# Substitutions in a nanobody designed against a PadR family regulator

The target was a PadR family DNA-binding transcriptional regulator from Bacillales.

Target sequence (possibly one domain of the protein): MIPISHEVYRMDRELMKGSIDILLLSEIITQDKYGFEIMESLKKKSADTYYMSEGTLYTALKRNELKGLVVSYWTKVKGSGRRKYYHITDAGCTQLIKQLAEWQKLNSIIRRCSALNEKSSC

Starting nanobody (numbered sequentially, like the target): DVQLVESGGGLVQPGGSLRLSCAASESILGNSLMAWYRQGPGEQRELVAVIITPGRLHYADSVKGRFTISRDNAKNMVYLLMSNLRPEDTAVYYCNRLWSGPWGQGTQVTVSS

Predicted starting complex, target first:
């Protein structure tokens, strides 16, 4: 019997671009988090199929902070270090809820257009 | 696959109160934003309330101050307490995860004098 090699599967990065803000806001809506925590949570939840880079993460965090959708604060950690935590604002919660509804509509459209069953239409 | 069953609807006079219940077939705690929606005659389904955590809730403007969403994690239940009901609240009410389908049958709420 010949062993079958298992390749590591990763999500298409272009497809994931459209969901960066949804993923980011979803991570901090349940609990305030700092940047590394967000990246590790997404990696774990995707079963290691998605890795958000620091560049992508902090660009998105800055964009959402400028829009008033998140705020940040510093927390002292052991020693002389400090850690920047992010908190979703009420406006951020409203935006996330709207974005998730739009994602559901998009998912429905894609299913209808790609379905082989009866009554599908675009 | 999670099944959601809505109950608690009925006929009520304007100004009255009802509590809707949503029973889930599997645990939905901690990983999902739960929501109540409603659909009136000839209308599109609209979002009514969302619960993220017990301290973080979202309501449609039309129901703020009158409706309260809550959940009981031990019983795997989500609730909608409706107070000061008005005729425009007449609809079939559905619970669901915020971005999820499929939809249950819903529970009819009718507010009529």
């Amino acid at each position: 019997m010949i062993p079958i090699s298992h390749e590591v599967y990763r999500m298409d990065r272009e497809l994931m671009k459209g969901s960066i803000d949804i993923l980011l806001l979803s991570e901090i809506i349940t609990q305030d988090k700092y940047g590394f925590e967000i990246m590790e949570s997404l990696k774990k939840k995707s079963a290691d199929t998605y890795y958000m880079s620091e560049g992508t993460l902090y660009t998105a965090l800055k964009r959402n902070e400028l829009k008033g959708l998140v705020v940040s604060y510093w927390t002292k950690v052991k020693g002389s270090g400090r850690r920047k935590y992010y908190h979703i604002t009420d406006a951020g919660c409203t935006q996330l809820i709207k974005q998730l509804a739009e994602w559901q509509k998009l998912n429905s459209i894609i299913r209808r257009c790609s379905a082989l069953n009866e009554k599908s239409s675009c | 696959d999670v099944q959601l069953v809505e109950s608690g609807g009925g006929l009520v006079q304007p100004g009255g109160s009802l509590r809707l219940s949503c029973a889930a077939s599997e645990s939905i705690l901690g990983n999902s934003l739960m929501a109540w929606y409603r659909q009136g005659p000839g209308e599109q389904r609209e979002l009514v309330a969302v619960i993220i955590t017990p301290g973080r809730l979202h309501y449609a403007d039309s129901v703020k101050g009158r409706f309260t969403i809550s959940r009981d994690n031990a019983k795997n239940m989500v609730y909608l307490l409706m107070s000061n009901l008005r005729p425009e609240d007449t609809a079939v009410y559905y619970c669901n995860r915020l971005w999820s389908g499929p939809w249950g049958q819903g529970t009819q709420v009718t507010v009529s004098s």

All structures and changes in binding came from computational predictions, not from laboratory measurements.

## 1. R56I

For the binder carrying R56I, the predicted association with the target was disfavored relative to the starting design. In CDR2, arginine had hydrogen-bonded to target H87 and the I88 backbone and rested against I88 and C93. Isoleucine cannot make these side-chain bonds, which may explain why the variant could not be placed reliably.

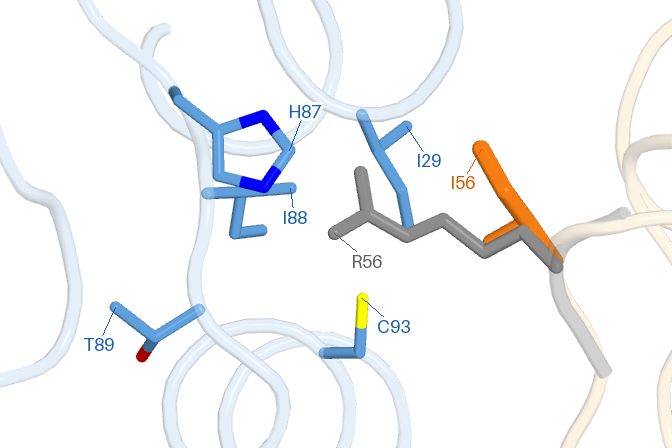
R56I overlaid on the earlier pose near target H87, I88 and C93, with the old side chain gray, the new one orange and target residues blue. In every panel, a dashed line is a polar contact in that particular model; the description keeps to bonds found in a majority of the models.

## 2. W99P

Put simply, W99P was predicted to make the binder stick more tightly, and it was carried forward. This CDR3 tryptophan had touched only target L100, whereas proline met both L100 and W103 and made a backbone hydrogen bond to Q104. Binder N96 also gained a bond to target Q104, although binder L98 left target L100. The compact, rigid ring probably seated the loop better against the helix.

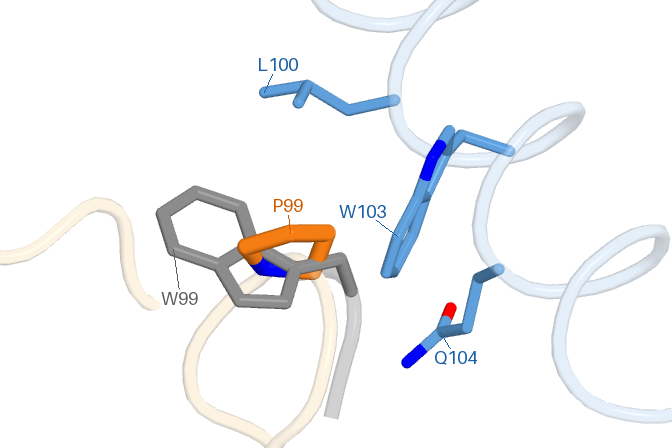
W99P with target L100, W103 and Q104.

## 3. V50L

With V50L, the best design so far was expected to remain much the better binder. The CDR2 valine had rested on target I97, and no dependable pose emerged with leucine. Both are hydrophobic, so the longer side chain probably did not fit the space.

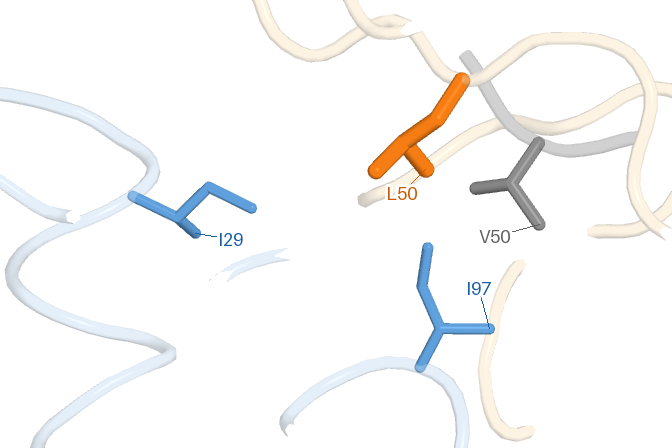
V50L with target I29 and I97.

## 4. T53K

For T53K, the model expected binding to hold roughly steady. The CDR2 threonine had no consistent target contact, and lysine only grazed target T30, apparently adding little. Threonine was retained.

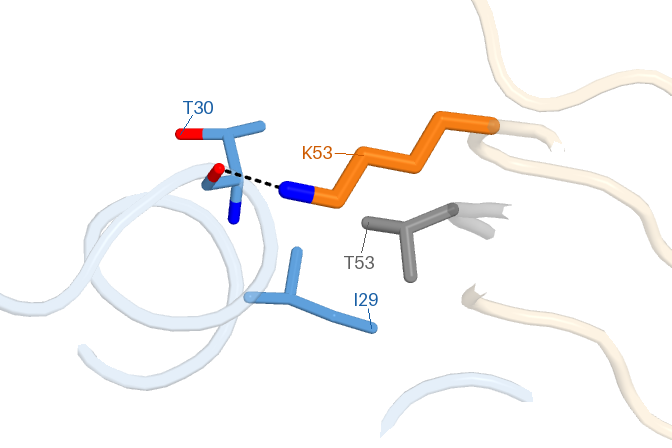
T53K with target I29 and T30.

## 5. L33I+P99S

Edited by L33I+P99S, the binder was predicted to bind less strongly. In CDR1, position 33 traded a faint contact with target L100 for packing against I29. Serine 99 only brushed target L100, W103 and Q104, which proline had engaged. Binder N96 lost its bond to target Q104, while binder L98 regained target L100. Losing proline was a plausible cause, but the variant did not separate the substitutions.

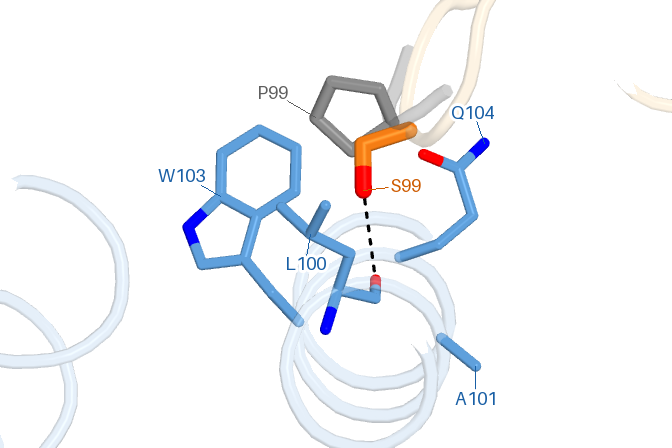
P99S, from L33I+P99S, with target L100, W103 and Q104.

## 6. L98Q

With L98Q, the predicted association was strongly disfavored relative to the best design so far, and the pose was uncertain. This CDR3 leucine had only skimmed target Q104, too little to explain the result. Its contacts with target I97 and L100 in the starting design suggested a hydrophobic setting unsuited to an amide.

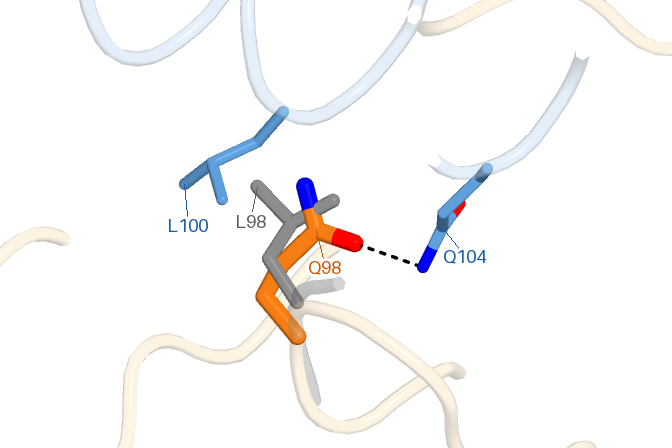
L98Q with target L100 and Q104.

## 7. R56N

In short, R56N was predicted to make the binder stick less tightly, and no reliable complex was obtained. Asparagine can form hydrogen bonds but is shorter than arginine and uncharged. It probably could not reproduce arginine's bonds to target H87 and the I88 backbone.

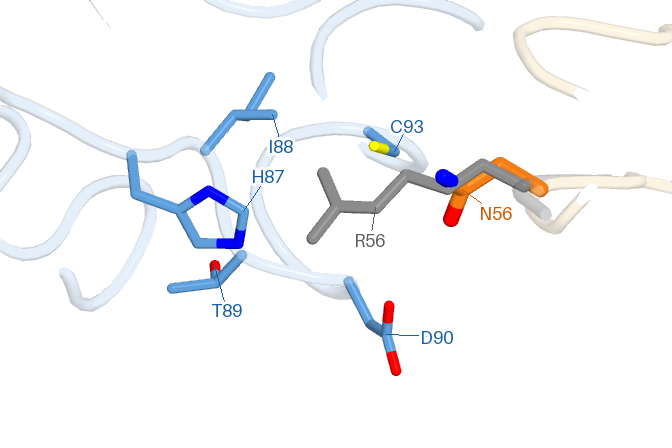
R56N with target H87, I88 and C93.

## 8. N96G

Against N96G, the best design so far was predicted to be the better binder by a wide margin. Glycine removed the CDR3 amide that had hydrogen-bonded to target Q104 and may also have loosened the loop. The variant could not be positioned with confidence.

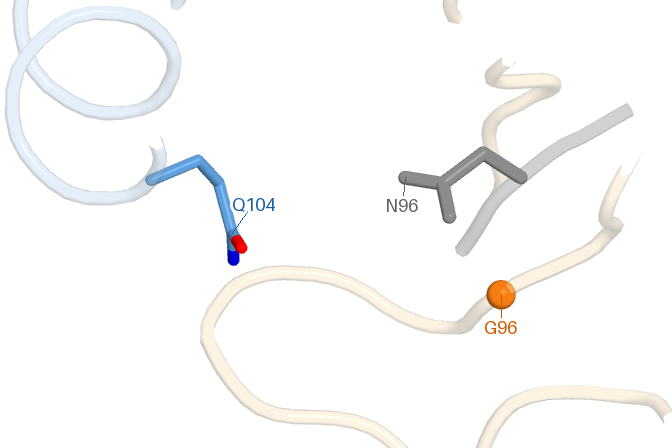
N96G with target Q104.

## 9. G101T

For G101T, the model expected binding to rise, and the substitution was kept. The CDR3 glycine had made no lasting contact, whereas threonine lay against target N107, probably extending the interface along the helix. The backbone bond to target Q104 moved from binder P99 to S100. Binder N31 and L98 gained contacts with target T30 and L100, respectively.

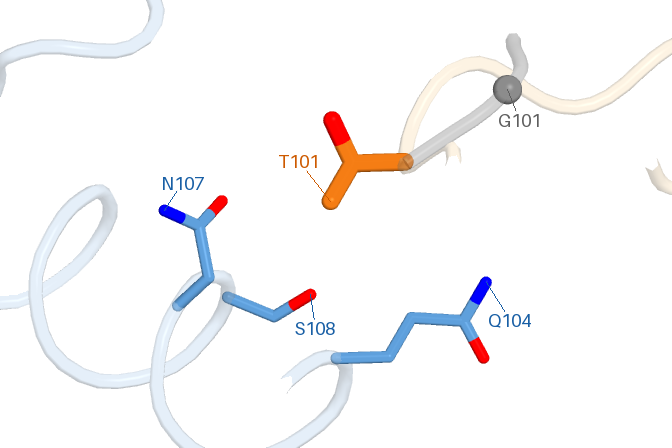
G101T with target Q104, N107 and S108, the old binder overlaid on the new pose.

## 10. P99V

Once edited by P99V, the binder was expected to bind less strongly. Valine kept target L100 and made a backbone bond to Q104 but lacked proline's contact with target W103. Binder Y37 and N96 lost their bonds to target Q104, and binder T101 left target N107. A similarly sized hydrophobic residue thus seemed unable to hold the loop as proline did.

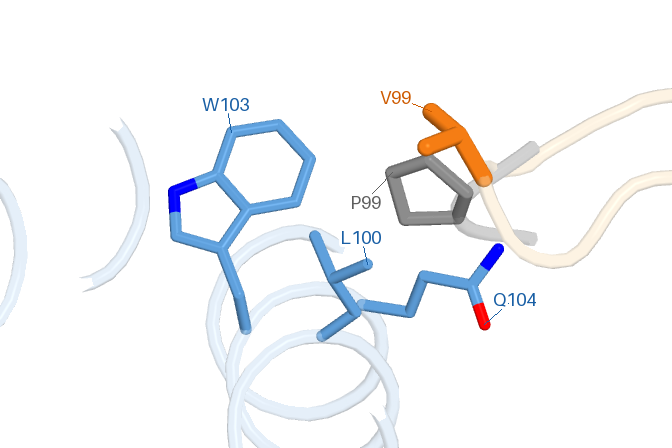
P99V with target L100, W103 and Q104.

## 11. I52L+S100L

For the binder carrying I52L+S100L, the modelled association was far less favorable than for the best design so far. Leucine 52 in CDR2 preserved isoleucine's contact with target I29. Leucine 100 in CDR3 lost serine's backbone bond to target Q104, and binder T101 came away from target N107. These losses pointed toward CDR3, but neither substitution was tested alone.

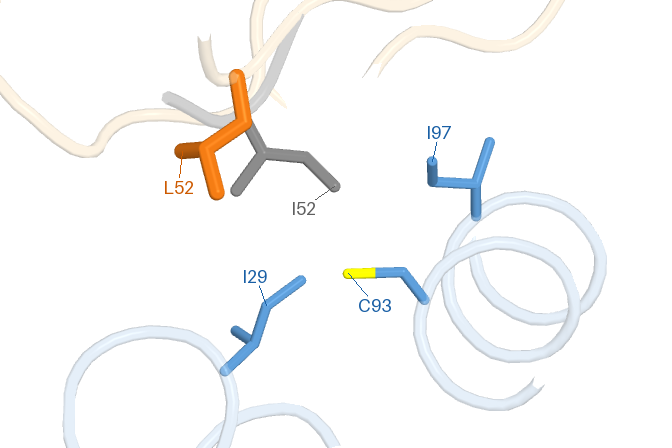
I52L, from I52L+S100L, with target I29, C93 and I97.

## 12. R56S

Put simply, R56S was predicted to make the binder stick much less tightly. By this stage arginine formed a salt bridge with target D90, besides bonding to the I88 backbone and touching C93. Serine has neither the charge nor the reach for this role, and the variant yielded no trustworthy pose.

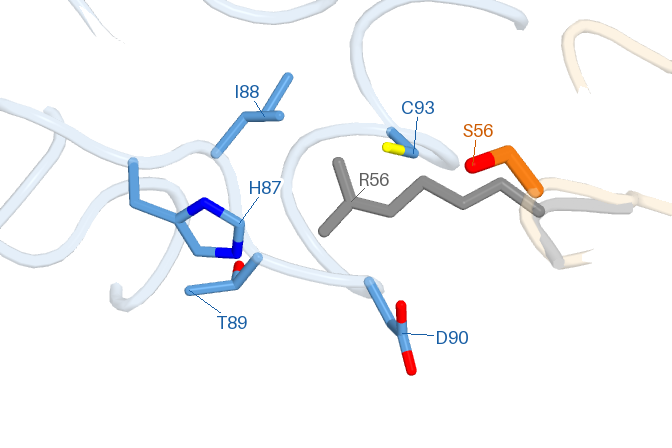
R56S overlaid on the earlier pose near target I88, D90 and C93.

## 13. R56I

When R56I was tried again, the best design so far was expected to remain far the better binder. Isoleucine only grazed target C93, without arginine's links to I88 and D90. The backbone bond to target Q104 shifted from binder S100 to P99, and binder T101 lost target N107, suggesting that arginine helped position the whole binder.

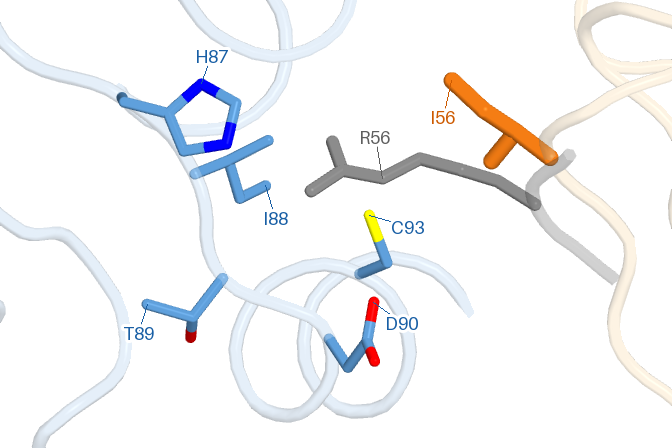
R56I with target I88, D90 and C93.

## 14. T53P+P54D

For T53P+P54D, the model expected binding to rise, and both substitutions were carried forward. Neither CDR2 position had made a consistent contact. Proline 53 now rested against target T30, while aspartate 54 had no stable partner. Binder N31 lost target T30, and binder R56 lost target C93. Moving the proline may have reshaped the loop favorably, but the individual contributions were unresolved.

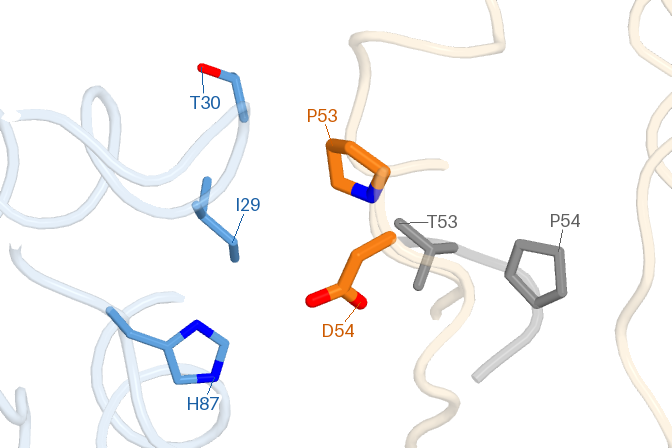
T53P+P54D with target I29, T30 and H87.

## 15. P99S

Edited by P99S alone, the binder was predicted to bind much less strongly. Serine touched target L100 and made a backbone bond to Q104 but missed target W103. The bond from binder N96 to target Q104 and the contact of binder T101 with target N107 also disappeared. As with valine, the new backbone bond apparently did not compensate.

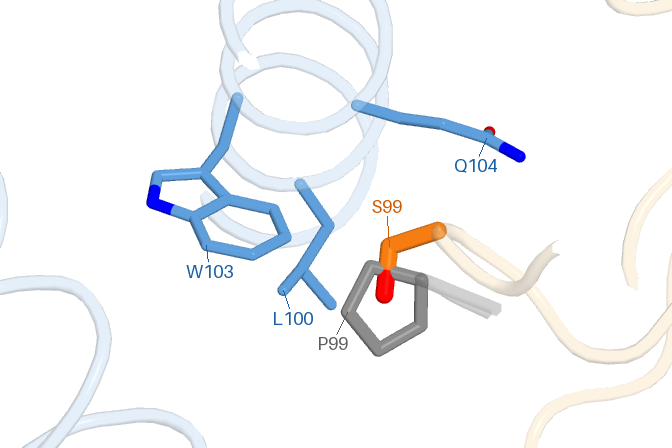
P99S with target L100, W103 and Q104.

## 16. N96K

With N96K, the computed association was heavily disfavored relative to the best design so far. Lysine lay against target Q104 without asparagine's hydrogen bond. Binder S100 lost its bond to that glutamine, and binder T101 left target N107. Together with N96G, this suggested a need for a short hydrogen-bonding side chain.

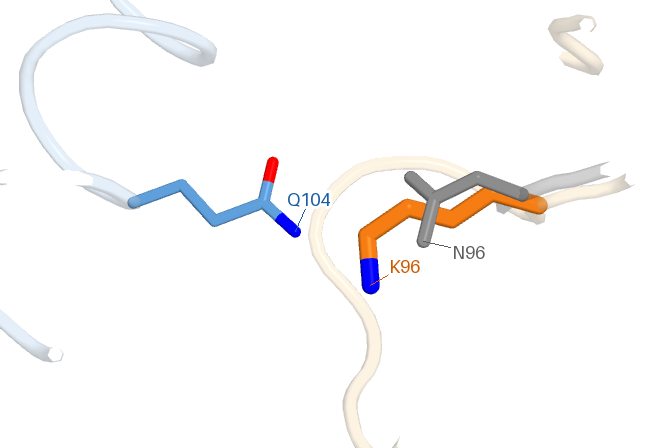
N96K with target Q104.

## 17. H58F

In short, H58F was predicted to make the binder stick more tightly, and it was adopted. The CDR2 histidine had contacted target I97, whereas phenylalanine spanned D90, C93 and I97, although binder I52 lost target C93. The larger, less polar ring probably covered this helix face better.

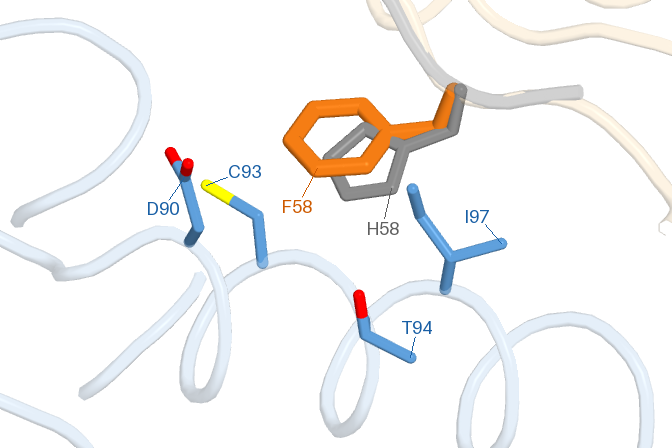
H58F with target D90, C93, T94 and I97.

## 18. P53W

Against P53W, the best design so far was predicted to remain much the stronger binder. Tryptophan kept proline's contact with target T30, and binder I52 regained target C93. However, binder L33 lost target I29 and binder F58 lost target D90. The bulky ring, or the loss of proline's rigidity, may have displaced these neighbors.

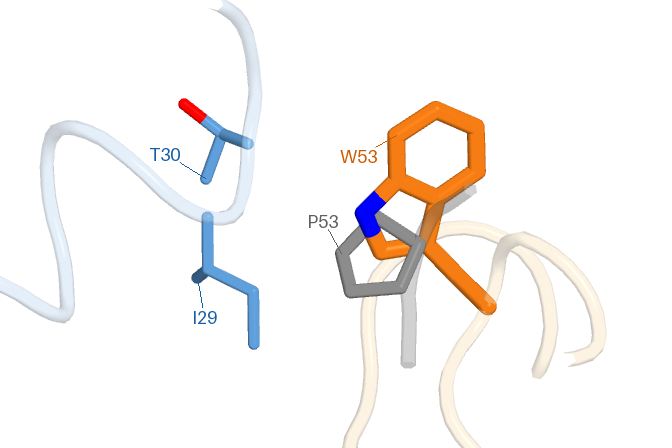
P53W with target I29 and T30.

## 19. P99Y

For P99Y, the model expected binding to fall. Tyrosine hydrogen-bonded to the backbone of target I97 and touched L100, A101 and Q104, but not W103. Binder Y37 and N96 lost their bonds to target Q104, and binder L98 left target I97. The large ring apparently made its own contacts at its neighbors' expense.

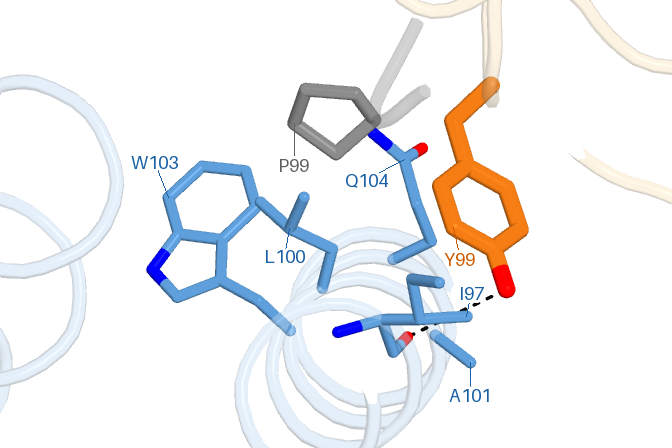
P99Y with target I97, L100, A101, W103 and Q104.

## Final design and target preferences

The best design overall carried T53P+P54D+H58F+W99P+G101T. It had a confidently modelled interface and was predicted to bind far better than the starting nanobody.

Final sequence: DVQLVESGGGLVQPGGSLRLSCAASESILGNSLMAWYRQGPGEQRELVAVIIPDGRLFYADSVKGRFTISRDNAKNMVYLLMSNLRPEDTAVYYCNRLPSTPWGQGTQVTVSS

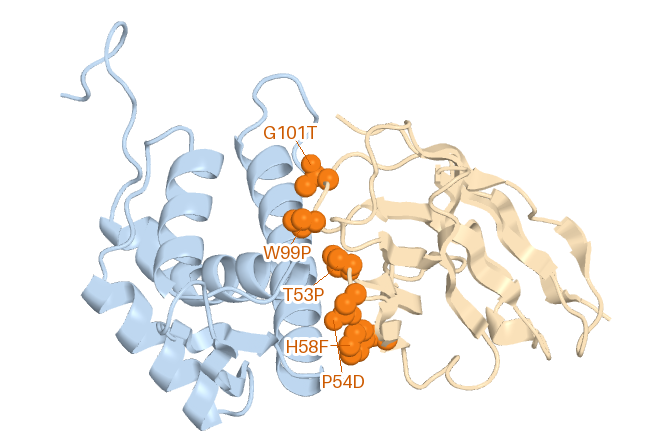
The final complex, with the target pale blue, the binder pale orange and side chains that differ from the start as orange spheres.

The predictions favored close-fitting nonpolar side chains along the target's helical surface. Binder V50, F58 and L98 gathered around target I97, and binder L33 and I52 met target I29. Binder P99 covered target L100 and W103, and outperformed tryptophan, valine, serine and tyrosine. At the edges, the predictions favored binder T101 against target N107 and binder P53, introduced with D54, against target T30.

Polar anchors complemented this packing. Binder position 56 called for a long, positively charged arginine reaching target D90 and the I88 backbone. Position 96 called for asparagine, which bonded to target Q104 alongside binder framework Y37 and the S100 backbone, while the binder's framework W103 lay against the same glutamine.

The predictions argued against shortening binder R56, replacing N96 or P99, putting a polar residue at 98, or introducing leucine at 50 or tryptophan at 53. New contacts generally did not help when the hydrogen bonds around target Q104 were lost in exchange.